# Fitting a helical minibinder to a charged protein surface

A surface rich in lysine and arginine poses a double problem for a binder. The tips of these side chains need water or a polar partner, while their hydrocarbon stems can be buried. The site considered here, on a DUF1320 domain-containing protein from Deinococcus cellulosilyticus, mixed such residues with acidic and nonpolar ones.

Target sequence: MYLSITDLTTKMQKTVLLSKVDDEGTKVLDLTPSTEEDPNPQYDRVMQALEAACELADSHIGMRYPVPLDPCPKVVRDRCLDIAIYELWSRKGISPESADEIVERKYTAAVKWLEQVGEGKAVLPIPNPPAETPTTPSGSPIAVRTAERRGW

Starting minibinder, 91 residues: GGGEEEEESEEEKERRLRYHQMGFAIAQYAQYEVDDYLEENPDEELEEMSEELEEAMMDAMDLYDENGEASERFYRKAKRLLRRYEEKKAQ

Predicted structure:
Amino acid sequence: MYLSITDLTTKMQKTVLLSKVDDEGTKVLDLTPSTEEDPNPQYDRVMQALEAACELADSHIGMRYPVPLDPCPKVVRDRCLDIAIYELWSRKGISPESADEIVERKYTAAVKWLEQVGEGKAVLPIPNPPAETPTTPSGSPIAVRTAERRGW
Amino acid sequence: GGGEEEEESEEEKERRLRYHQMGFAIAQYAQYEVDDYLEENPDEELEEMSEELEEAMMDAMDLYDENGEASERFYRKAKRLLRRYEEKKAQ
Repeated sequence: MYLSITDLTTKMQKTVLLSKVDDEGTKVLDLTPSTEEDPNPQYDRVMQALEAACELADSHIGMRYPVPLDPCPKVVRDRCLDIAIYELWSRKGISPESADEIVERKYTAAVKWLEQVGEGKAVLPIPNPPAETPTTPSGSPIAVRTAERRGW
Repeated sequence: GGGEEEEESEEEKERRLRYHQMGFAIAQYAQYEVDDYLEENPDEELEEMSEELEEAMMDAMDLYDENGEASERFYRKAKRLLRRYEEKKAQ
């Protein structure tokens, strides 16, 4: 799992999140972890979206990289988050409002990026490189800043 | 007209791929830096820059197979945005 509930609540306003997961109509966002003794449907819906997004990412990334990624680059976490937000948003239907359109566009881009990772067109910033180092058009190795910044 | 689409040579395909990879490396680094700075220093211009980087990456992916010059243009744009961030931060 590449995502936490904190990652989600940092990006998604809590009033919006409540509107996407409060099927019971409680009007209170409660993300206390669910247990057999104390089930929490809102928590379960959130965790299902986070897990589904990360599993989708692994299905593409795993074509070229050992999964799960450890450490997980920030770019992978960010793309998984865009997918999870879309899944939560779509639970109530996507409307043609501008906010819904942005969420859908980020989802489409995240999936396309994952496809390019699986195809070898996008390269992850991780320490297990292919046999050849990517180079600039002049033949120089790709700039070291990316290689020096683990986690993105 | 017929024949306007030429097949790329292997060398041209490799060059396009390298520009695409470099563009992503720079854009992802720049967005990481901008978003990290924004966590402590809210700034509307930098928020717009982060969105511009995101759109540039999405456009680069959309155009990769359709426009042989898109990868180099994306690389140049990513470099300009990173430079803009560095200049703004220095102020």

All structures and outcomes were computed, so each verdict reflected a predicted interface and not a laboratory measurement. Each variant was made from the working design, the best obtained up to that point, and compared with it.

## The binder's first and second helices

Q21P/E55G/Y64F was predicted to weaken binding. Neither this variant nor the starting design could be placed reliably on the target, so contacts offered no explanation. Proline in helix 1 and glycine in helix 2 may have made the binder's helices less stable.

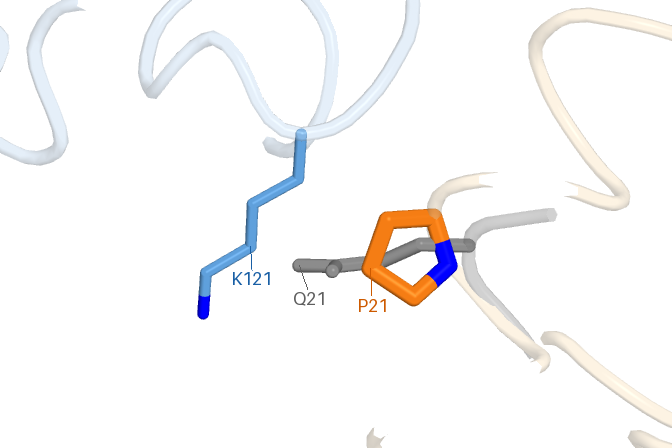
Q21P near target K121, with the old binder laid onto the new pose; close-ups show old side chains in gray, new ones in orange and target residues in blue. Throughout, dashed lines are the polar contacts of just the one model drawn; the text counts only contacts that most of the models share.

R15L/D62Q also reduced predicted binding. It removed a positive charge from helix 1 and a negative charge from helix 2, but the binder's placement remained too uncertain to show whether either mattered.

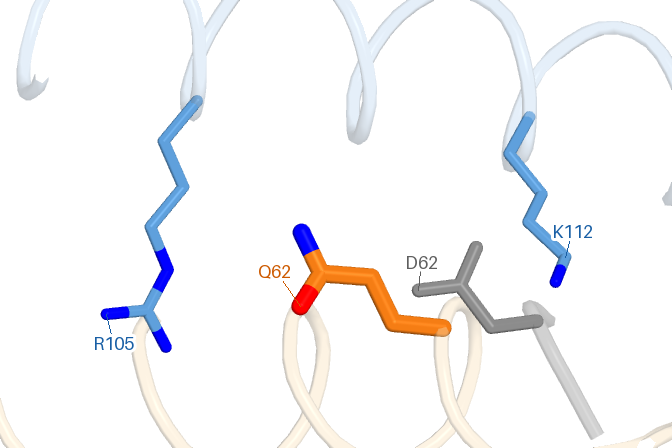
D62Q with target R105 and K112.

M49L/S50Y improved predicted binding and became the working design. The binder now adopted a defined pose, although neither new helix 2 residue made a consistent contact with the target. The benefit was presumably indirect, perhaps through the binder's own packing, and could not be assigned to either change alone.

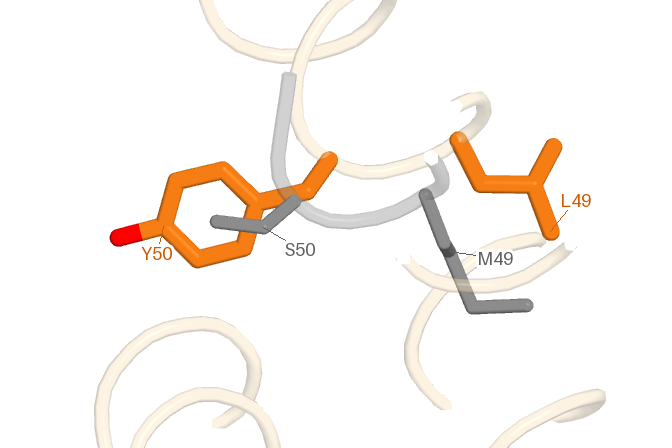
M49L and S50Y, with the old binder laid onto the new pose and no target residue near enough to draw.

With D62E/L82F, predicted binding was reduced. Binder D62 in helix 2 had formed a salt bridge with target K112, whereas L82 in helix 3 had no regular partner on the target. The variant lacked a reliable pose. Glutamate's extra methylene may have misplaced the charge, or phenylalanine may have disturbed the fold.

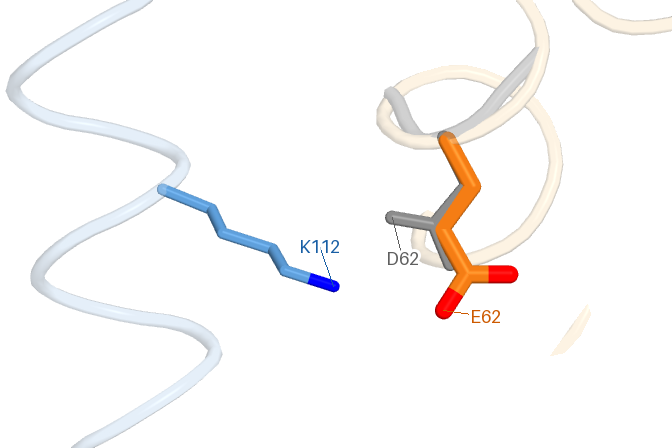
D62E beside target K112, with the variant laid onto the earlier design's pose.

## Helix 1 along target K74, V75 and the K121 loop

Q28A/Y32A was predicted to strengthen binding, and both changes were carried forward. In helix 1, Q28 had rested against target V75 and Y32 against target K74. The alanines kept those contacts, and A28 also reached target P125. As the pose shifted, binder D35 gained a salt bridge with target K74 but approached the like charge of target D78. Binder R18 and Y75 lost contact with target P137, as did binder Y29 with target R145. The smaller side chains plausibly let the helix settle closer, outweighing those losses.

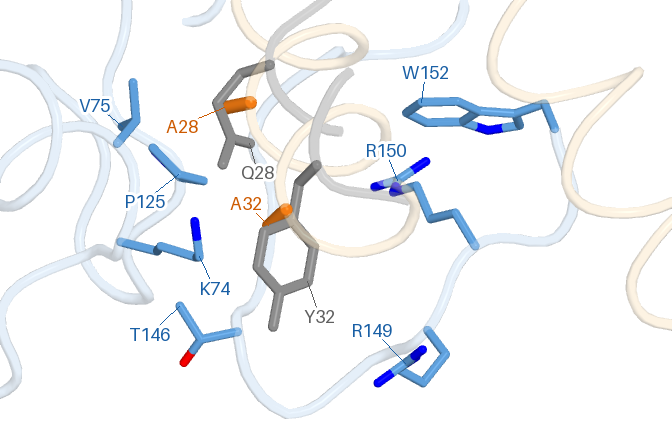
Q28A and Y32A with target residues including K74, V75 and P125.

L17P/D65E greatly reduced predicted binding. L17 in helix 1 had leaned on target K121, which D65 in helix 2 only grazed, and the variant could no longer be placed with confidence. Proline lacks the amide hydrogen needed within a helix, making it the likelier cause, though it was not tested alone.

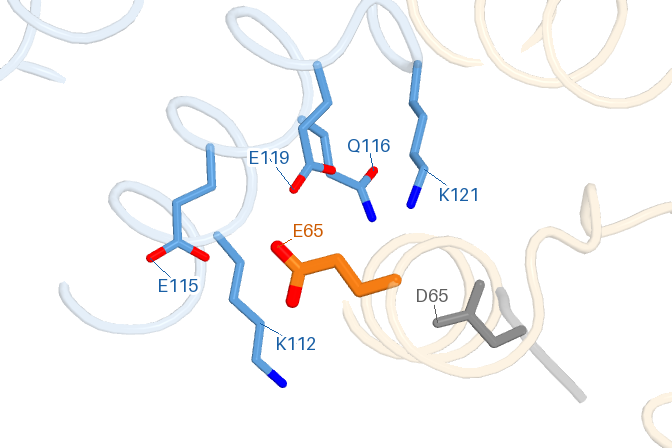
D65E with target K112, E115, Q116, E119 and K121, the variant laid onto the earlier design's pose.

F24I/L63K/G68P was predicted to weaken binding sharply. F24 in helix 1 had lain against target W113 and A122, while isoleucine met Q116 and A122. The pose shifted, separating binder A28 from target P125 and breaking the salt bridge between binder D35 and target K74. Positions 63 and 68 made no lasting target contact before or after, but a new charge in helix 2 or a proline in the loop could have altered the binder's shape.

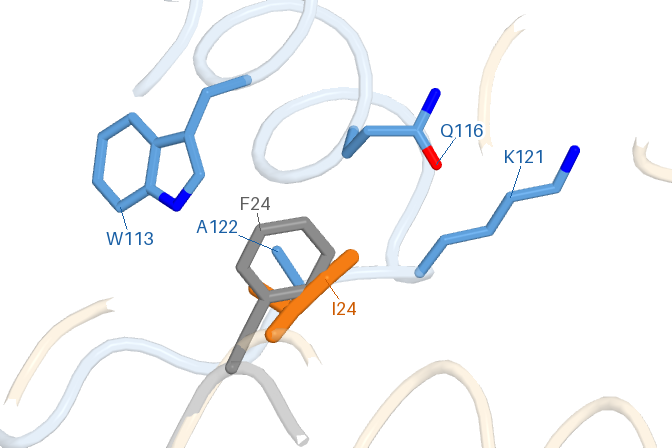
F24I among target W113, Q116, K121 and A122.

Predicted binding fell steeply with L17Y/D36I. The variant put a larger aromatic side chain where leucine had met target K121, and removed a helix 1 carboxylate that had lightly touched target K74. No dependable pose remained. Crowding at the loop and loss of charge attraction were both reasonable explanations.

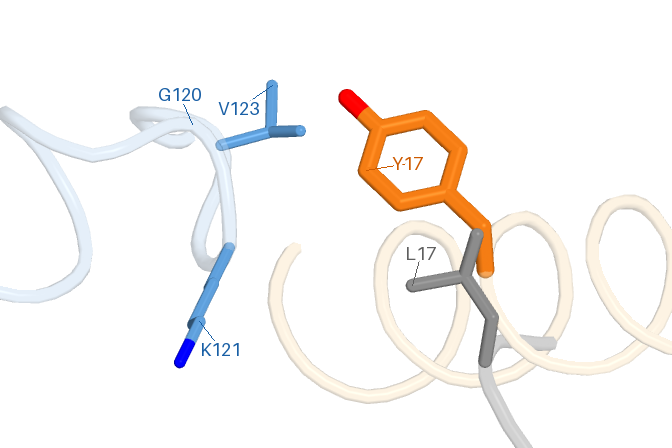
L17Y with target G120, K121 and V123.

Y29L/E86R likewise caused a large reduction in predicted binding and left the pose uncertain. Y29 in helix 1 had only brushed target R149 and R150, and E86 in helix 3 had no persistent target contact. These sparse contacts did not explain so large an effect.

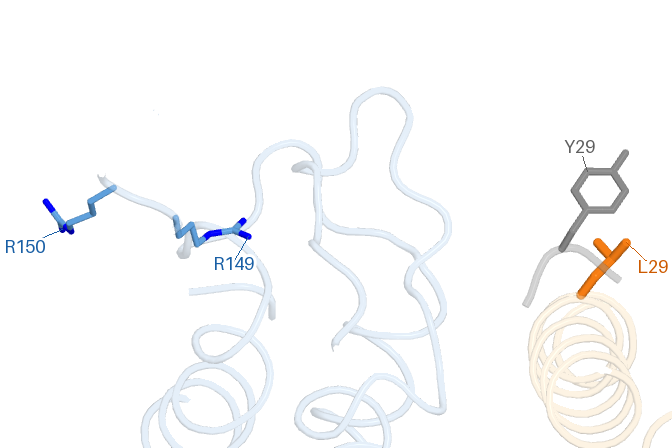
Y29L with target R149 and R150.

F24I/V34I/E44P greatly improved predicted binding and became the working design. Binder I24 kept the contact with target A122 and gave up W113. Positions 34 in helix 1 and 44 in helix 2 remained without stable target contacts. In the shifted pose, binder A28 left target P125, but binder Q31 gained a hydrogen bond to target R79, D35 a salt bridge to target K11, and D36 packing against target K74.

The gain probably came from reseating helix 1 so that its polar groups met the basic residues. F24I had now accompanied both a large loss and a large gain, which suggested that its companion changes mattered.

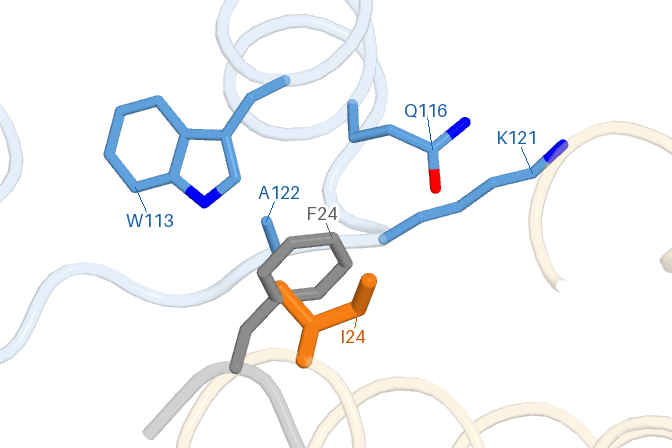
F24I with target W113, Q116, K121 and A122.

I24F/D36E was predicted to weaken binding severely. Binder I24 had contacted target A122, and D36 had both lain against target K74 and formed a salt bridge with it. The variant had no well-defined pose. Phenylalanine had been compatible with earlier poses, so it may have suited only the earlier seating of the helix, or the longer acid may have paired poorly with K74.

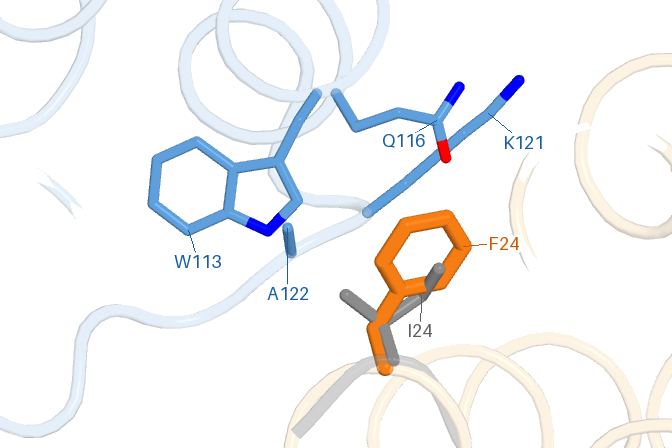
I24F with target W113, Q116, K121 and A122, the variant laid onto the earlier design's pose.

## The target helix from R105 to Q116 and its neighbors

Q21R/E51Q reduced predicted binding. In helix 1, arginine preserved glutamine's hydrogen bond to the target G120 backbone and its contacts with K121 and V123, and added P134. In helix 2, however, the salt bridge from E51 to target R105 gave way to a glancing contact. Binder A28 also lost target V75. Neutralizing the acid seemed the more likely cost, although the changes were not separated.

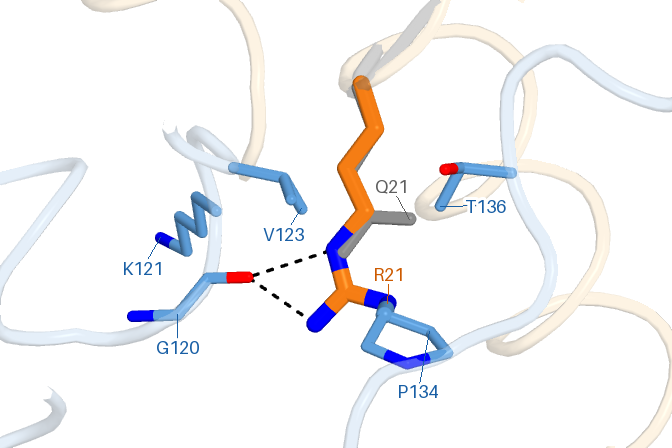
Q21R with target G120, K121, V123, P134 and T136, the old binder laid onto the new pose.

E39D/M61F left predicted binding essentially unchanged and was not retained. The pose shifted, and D39 in helix 1 formed a salt bridge with target K11, where glutamate had only skimmed T10 and K11. In helix 2, phenylalanine covered target K112, W113 and Q116, as methionine had. An added salt bridge thus brought no net gain, perhaps because pairing charges also costs them some hydration.

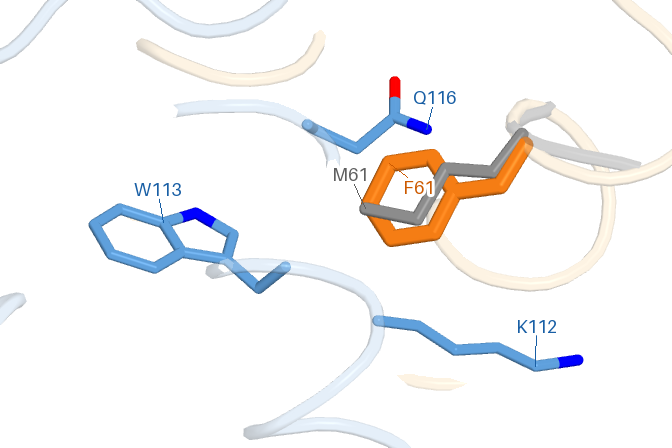
M61F with target K112, W113 and Q116, the old binder laid onto the new pose.

With A32Q/E54D, predicted binding was greatly reduced. The binder took a different pose, in which Q32 hydrogen-bonded to the backbone of target K74 in place of alanine's nonpolar contact. E54 in helix 2 had paired with target R105 and rested on A109. Aspartate instead paired with target R79, close to the like charges of D78 and D82. Shorter reach at 54 or added bulk at 32 could have displaced the binder into this less favorable setting.

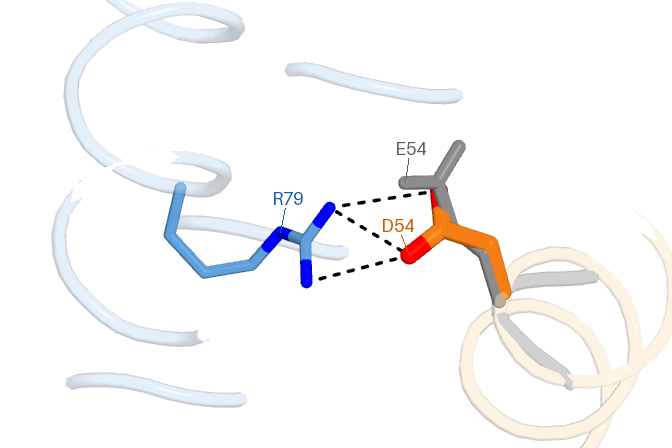
E54D with target R79, the old binder laid onto the new pose.

L17I/D36E/Y64H was predicted to weaken binding greatly, and no reliable pose emerged. L17 in helix 1 and Y64 in helix 2 had both nestled against target K121, while D36 had paired with target K74. A β-branched isoleucine and a smaller, more polar histidine may have covered the K121 stem poorly. D36E again accompanied a large loss, but again with other changes.

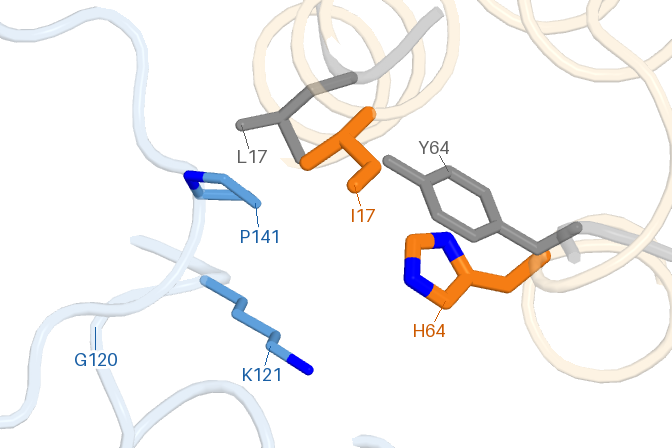
L17I and Y64H with target G120, K121 and P141.

## The interface as a whole

The best design combined M49L/S50Y, Q28A/Y32A and F24I/V34I/E44P. Its predicted binding was far stronger than that of the starting design, and its interface was modelled with confidence.

Final sequence: GGGEEEEESEEEKERRLRYHQMGIAIAAYAQAEIDDYLEENPDPELEELYEELEEAMMDAMDLYDENGEASERFYRKAKRLLRRYEEKKAQ

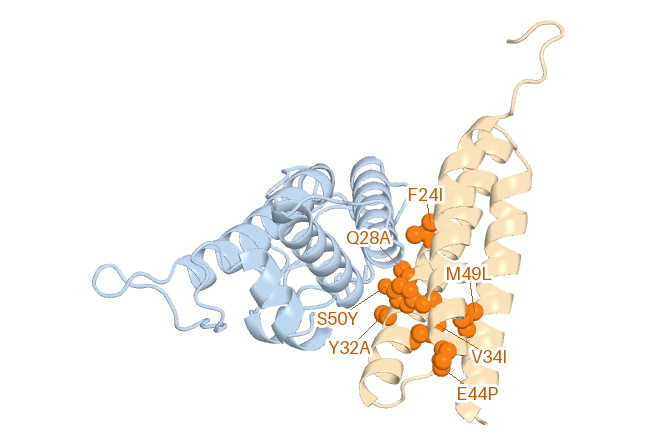
The whole final complex, with the target pale blue, the binder pale orange and side chains that differ from the start as orange spheres.

On helix 1, the predictions favored alanines at 28 and 32 against target V75 and K74, together with polar partners for the basic residues: Q31 for target R79, D35 for K11 and K74, and D36 for K74. At the target loop, they favored binder L17, H20 and Y64 around K121, with H20 also hydrogen-bonded to target Q116. Binder Q21 supplied a hydrogen bond to the target G120 backbone, and I24, favored in the company of I34 and P44, met target A122.

On helix 2, they favored glutamates at 51 and 54 for target R105 and aspartate at 62 for target K112. Nonpolar M58 covered target T108, A109 and K112, while position 61 accommodated methionine or phenylalanine against target W113. Binder L49 and Y50 appeared to help from outside the interface.

The changes to avoid, all inferred from combined variants, were proline within helix 1, replacement of L17, added bulk at 28 and 32, and altered charge or length in the acids at 36, 51, 54 and 62. Overall, the predictions favored small side chains where the helix approached the target, nonpolar cover for lysine stems, and acids whose reach matched the nearby positive charges.